The target is a putative bacterial endonuclease.

Target sequence: MEHSTKPVLQQWWVYMLKCADSTFYTGVTTDLDRRLAEHNGDRAGKGARYTRARRPVELVWHEAGHDRSSALKREYQLKQLSRNEKRLLCIKG

Starting minibinder: SMLDERILAEYRRKLDLILRQFREAVRANDEDGAFHFRGQMNEIALFGVDAAEDRGMSEESLDRLEEMIDRYVAIIEREMKAFMGRRAAEAAQ

Structure prediction before any mutation:
Amino acid sequence: MEHSTKPVLQQWWVYMLKCADSTFYTGVTTDLDRRLAEHNGDRAGKGARYTRARRPVELVWHEAGHDRSSALKREYQLKQLSRNEKRLLCIKG
Amino acid sequence: SMLDERILAEYRRKLDLILRQFREAVRANDEDGAFHFRGQMNEIALFGVDAAEDRGMSEESLDRLEEMIDRYVAIIEREMKAFMGRRAAEAAQ
């Protein structure tokens, strides 16, 4: 990753998964497809213990256009939302 | 086992360091630093047990590791909430 005068297009996503028990999991990543595969066990040896216990998980919301700092701040904000607020966010799109 | 105890000690040292760095950021009123080190803790919570399992840690010791990680996560989340609450109150002045 370059932090020089040249523009850097390192894309960070903030994302939200709906787990099989209807709980939500939030996270950040630079590769949304790979991370989802890790959570569902489609890639070896990876994935959160929380989501492993609650598979299958479904990607229900994501937000591009972040750097690492903004993604982490956004992820914190999402973790403070109530379950109903998270549901409404996913419907609103 | 001797391997298991070594891995647990490695994680404890890493978790202690992250917590210390997080607290230093909070004391310095460094919001970006606080988010950075909270992010590091969350990464361990996401993948740490799986990584220890790949190193051959027993199921019993993996449970101990998870409990340890959960305690540190709870500490950081509580202190982050208090920190962000103080900053919100200051901004409202």

All structures and outcomes here are computed; none comes from a measurement.

## Mutant 1

What do p.Leu46Phe, p.Glu66Asp and p.Glu67Asp do to the starting binder?

Result: The mutant ranks higher and becomes the reference, on which further mutations are built. In binder helix 2, Phe46 keeps leucine's contacts with target Arg35 and Ala48, leaves Tyr25 and gains Glu38, His39 and Gly47. In helix 3, Asp66 adds a salt bridge to target Arg52, and Asp67 forms one with Arg49. Broader packing and charge pairing may both help, but their effects are not separated.

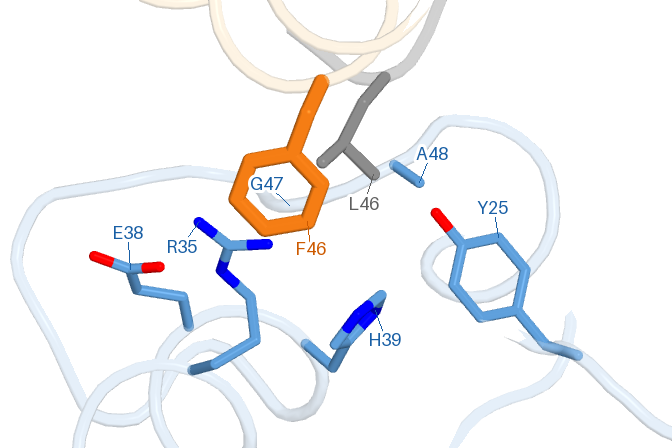
Binder p.Leu46Phe (old side chain gray, new orange) with target Tyr25, Arg35, Glu38, His39, Gly47 and Ala48 (blue). Here and below, any dashes link polar atoms that lie close in one sampled model; the discussion ignores those that don't recur across predictions.

## Mutant 2

How does p.Glu31Tyr in binder helix 2 fare?

Result: It is strongly disfavored by the calculation. Glu31 only grazes target Lys73, yet the tyrosine mutant cannot be placed reliably. Negative charge near that lysine may matter even without a salt bridge.

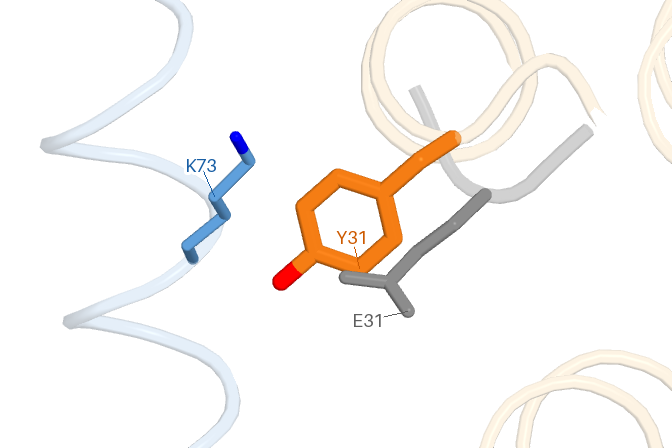
Binder p.Glu31Tyr beside target Lys73.

## Mutant 3

What follows from p.Asp50Tyr in binder helix 2?

Result: The ranking hardly moves, and Asp50 stays. Aspartate lies against target Gly45 and Lys46 and hydrogen-bonds to the Lys46 backbone. Tyrosine trades that bond for added packing against Gly47 and Arg52, apparently an even exchange.

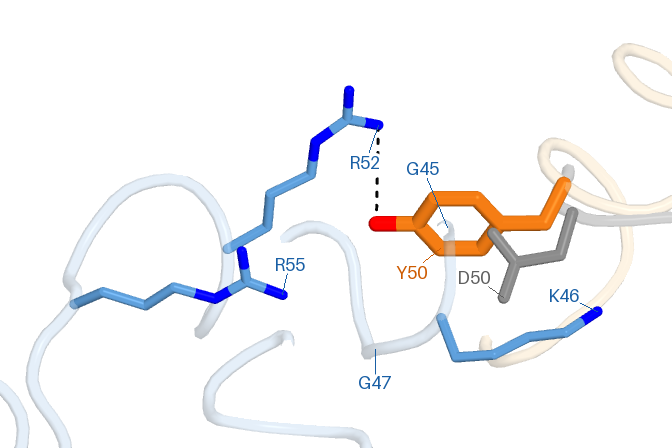
Binder p.Asp50Tyr with target Gly45, Lys46, Gly47 and Arg52.

## Mutant 4

What is the effect of p.Met80His in binder helix 3?

Result: It is predicted to destabilize the complex greatly. Met80 rests against target Tyr76, while the mutant has no dependable placement. A flexible, nonpolar chain probably suits that ring better than a rigid, polar imidazole.

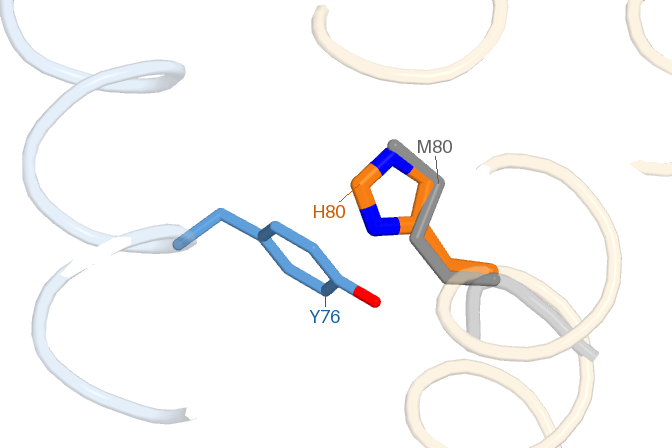
Binder p.Met80His, overlaid on the reference pose, with target Tyr76.

## Mutant 5

How does the binder respond to p.Glu31Arg, p.Asp50Lys and p.Asp70Asn?

Result: It ranks far lower, and its position on the target is uncertain. The mutations remove acids that sit near target Lys73, Lys46 and Arg49, respectively. Added positive charge may repel this basic surface, though no single mutation can be blamed.

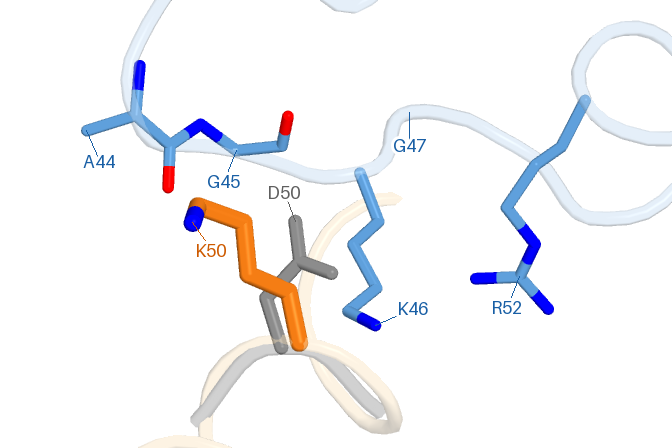
Binder p.Asp50Lys, overlaid on the reference pose, with target Gly45, Lys46, Gly47 and Arg52.

## Mutant 6

Where does p.Val49Ala in binder helix 2 rank?

Result: Higher, so it becomes the reference. Val49 just brushes target Arg52, and alanine makes no lasting contact, so the contacts do not explain the gain. Alanine's greater tendency to form helices is one possibility.

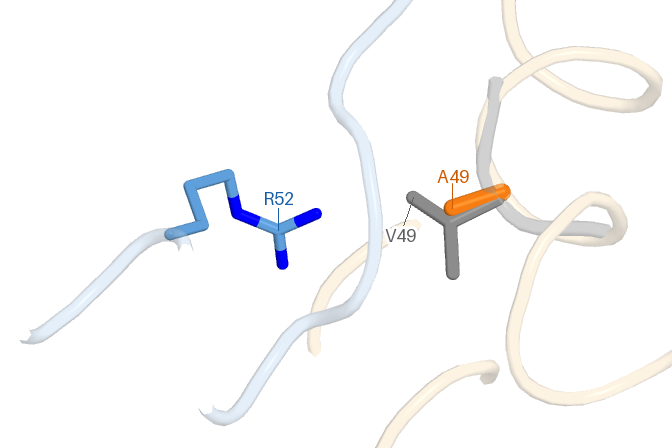
Binder p.Val49Ala near target Arg52.

## Mutant 7

What happens with p.Phe46His in the binder?

Result: The calculation strongly disfavors it. Histidine touches and hydrogen-bonds to target Arg35 but gives up Glu38, His39, Gly47 and Ala48. Binder Glu53 also loses a salt bridge to target Lys46. The new bond seems a poor substitute for the larger, nonpolar ring's packing.

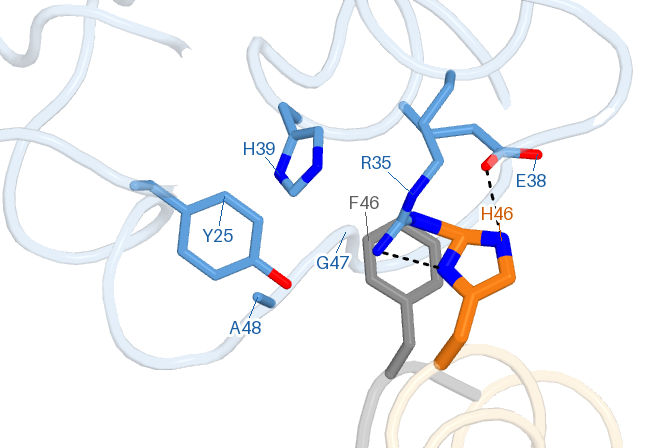
Binder p.Phe46His among target Arg35, Glu38, His39, Gly47 and Ala48.

## Mutant 8

How do binder mutations p.Arg38His, p.Gln40Thr and p.Lys81Asn fare together?

Result: They rank lower and are dropped. In helix 2, His38 loses arginine's salt bridge to target Glu75 and its packing against Tyr76, while Thr40, like glutamine, only skims target Arg68. In helix 3, Asn81 hydrogen-bonds to target Tyr76, and binder Glu77 pairs with target Lys79. The losses at position 38 plausibly outweigh these gains.

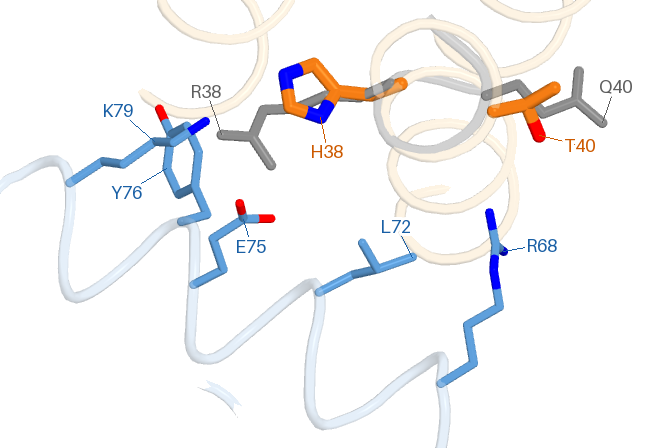
Binder p.Arg38His and p.Gln40Thr with target Arg68, Leu72, Glu75, Tyr76 and Lys79.

## Mutant 9

What does p.Gln40Asp in binder helix 2 do?

Result: It is predicted to stabilize the complex and joins the reference. A glancing contact with target Arg68 becomes a salt bridge, which likely explains the gain: a carboxylate complements arginine's charge as a neutral amide cannot.

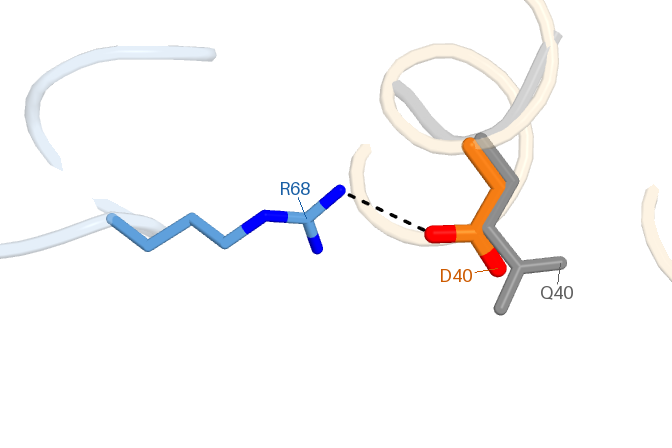
Binder p.Gln40Asp beside target Arg68.

## Mutant 10

What comes of combining p.His36Leu, p.Glu60Ala and p.Met80His in the binder?

Result: The combination ranks far lower. Leu36 in helix 2 cannot make histidine's hydrogen bond to target Arg68, and binder position 60 has no persistent contact either way. His80 still meets target Tyr76, but its poor showing in mutant 4 suggests that it contributes to the drop.

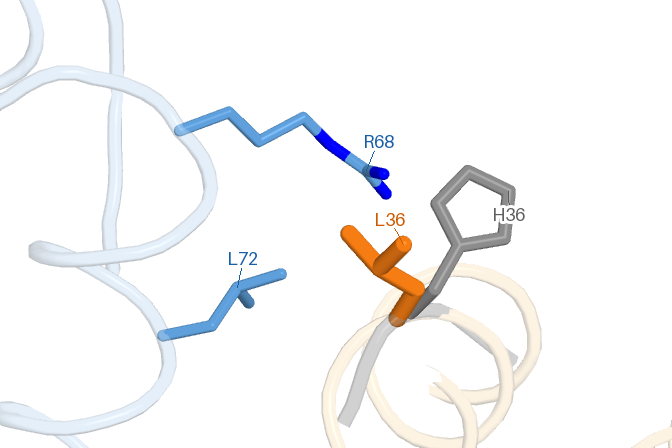
Binder p.His36Leu with target Arg68 and Leu72.

## Mutant 11

How does p.Ala45Gln in binder helix 2 compare with the reference?

Result: It is heavily disfavored by the calculation. Ala45 has no lasting target contact, and glutamine scarcely reaches target Lys79. Elsewhere, binder Phe35 loses target Leu72, binder His36 loses target Arg68, and binder Phe46 shifts from target Arg35 toward Gly27 and Val28. Although binder Glu43 gains a salt bridge to Arg68, the extra bulk appears to unseat the helix.

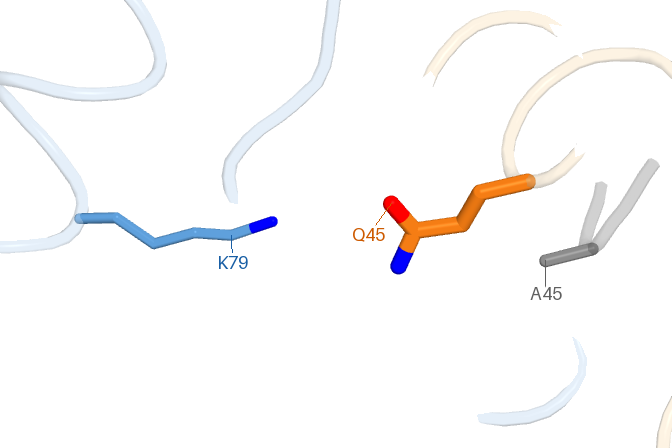
Binder p.Ala45Gln near target Lys79.

## Mutant 12

What is predicted for binder p.Glu31Val?

Result: It ranks lower. Neither residue holds a target contact, and binder Glu43 even gains a salt bridge to target Arg68, so contacts leave the drop unexplained. Every replacement tried here removes negative charge, which suggests a longer-range attraction.

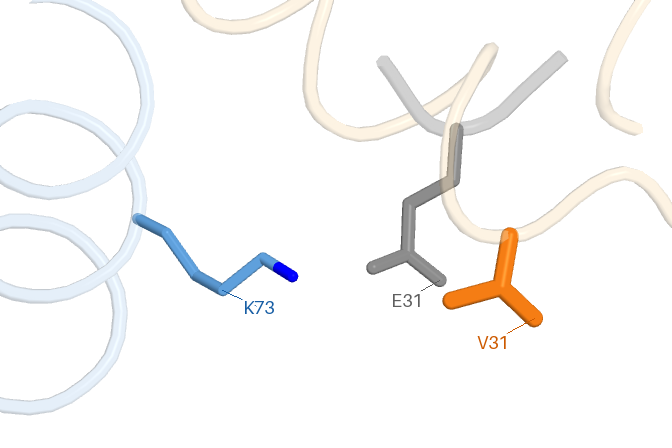
Binder p.Glu31Val near target Lys73.

## Mutant 13

How does p.Asp70Ala in binder helix 3 affect the complex?

Result: A large destabilization is predicted. The salt bridge to target Arg49 disappears, and binder Phe35, His36 and Phe46 lose target Leu72, Arg68 and Arg35, respectively, as other contacts form. Asp70 may help hold the whole binder in register.

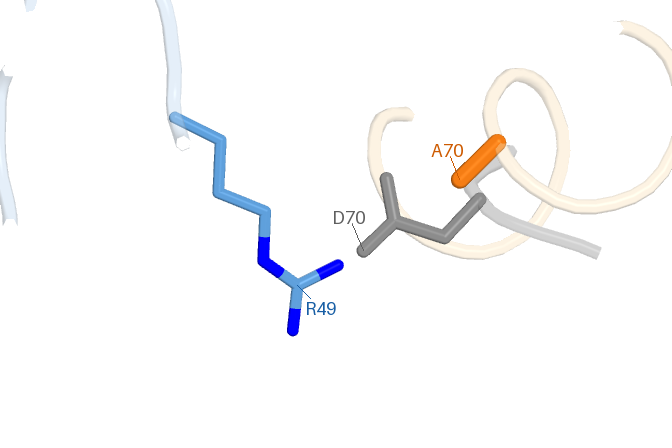
Binder p.Asp70Ala beside target Arg49.

## Mutant 14

What does p.Asp66Lys in binder helix 3 bring?

Result: The mutant ranks far lower. Asp66 lies against target Arg49 and pairs with Arg52; with lysine, no trustworthy arrangement emerges. Repulsion from those arginines is the likely cause.

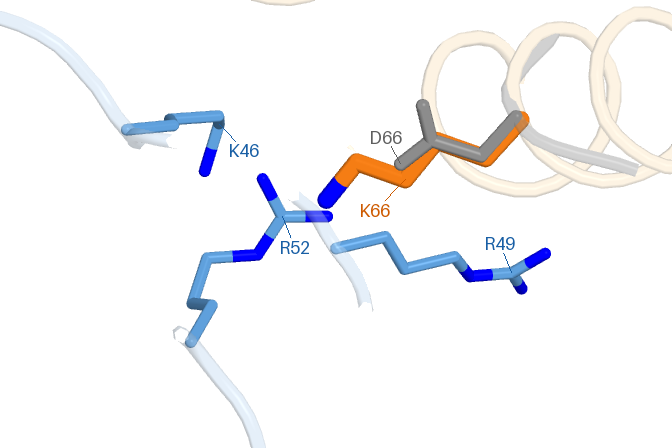
Binder p.Asp66Lys, overlaid on the reference pose, with target Lys46, Arg49 and Arg52.

## Mutant 15

Where do p.Arg38Trp, p.Glu59Trp and p.Leu62Asp leave the binder?

Result: About level with the reference, which is kept. Trp38 replaces arginine's salt bridge with packing across target Leu72, Glu75, Tyr76 and Lys79, and removes a positive charge near that lysine. In helix 3, Trp59 loses a salt bridge to target Lys46, and Asp62 loses a faint contact with it. Gains and losses may cancel.

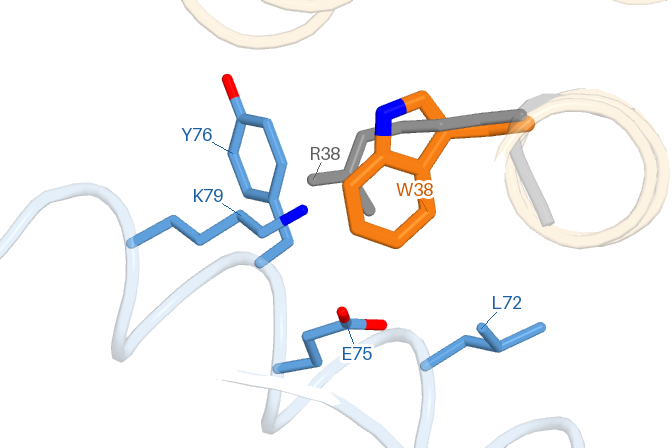
Binder p.Arg38Trp with target Leu72, Glu75, Tyr76 and Lys79.

## Mutant 16

What do p.Phe35Met, p.Phe46Tyr and p.Phe47Leu do in binder helix 2?

Result: The calculation strongly disfavors them. Met35 loses target Leu72, and Leu47 loses light contact with target Arg35 and Glu38. Tyr46 moves to target Gly27 and Val28, hydrogen-bonding to Glu75, Lys79 and the Thr26 backbone. Binder Asp50 and Glu59 lose their bonds to target Lys46. The added hydroxyl may encourage this shift, but it is not tested alone.

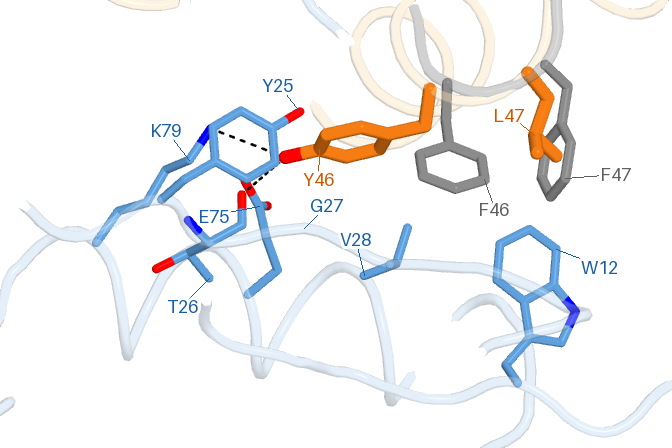
Binder p.Phe46Tyr and p.Phe47Leu, with the old binder overlaid on the new pose, near target Thr26, Gly27, Val28, Glu75 and Lys79.

## The final design

Mutant 9 is the best overall and ranks far higher than the start. It carries p.Gln40Asp, p.Leu46Phe, p.Val49Ala, p.Glu66Asp and p.Glu67Asp.

Final sequence: SMLDERILAEYRRKLDLILRQFREAVRANDEDGAFHFRGDMNEIAFFGADAAEDRGMSEESLDRLDDMIDRYVAIIEREMKAFMGRRAAEAAQ

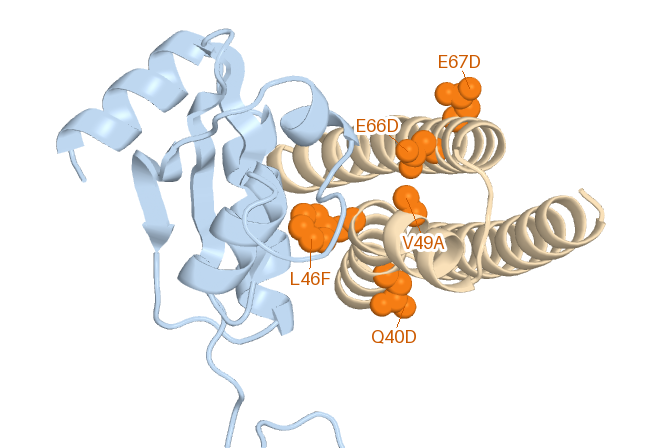
The final complex, with the target pale blue, the binder pale orange and side chains that differ from the start as orange spheres.

## What this target wants

The predictions favor acids facing the target's basic residues. Binder Asp63, Asp66, Asp67 and Asp70 meet the target's Arg49 and Arg52 patch, while binder Asp32, Asp40 and Glu59 pair with target Lys73, Arg68 and Lys46, respectively. Binder His36 adds a hydrogen bond to Arg68.

They also favor nonpolar packing: binder Phe46 between the target's Arg35 helix and Gly47 loop, and binder Phe35, Met80 and Met84 around target Tyr76. Binder position 38 seems to accept arginine or tryptophan, and position 50 aspartate or tyrosine. Alanine is preferred at 45 and 49, and glutamate at 31, despite little direct contact.

In the binder, the calculations argue against removing the acid at 31 or 70, positive charge at 66, extra bulk at 45, and polar rings at 46 or 80.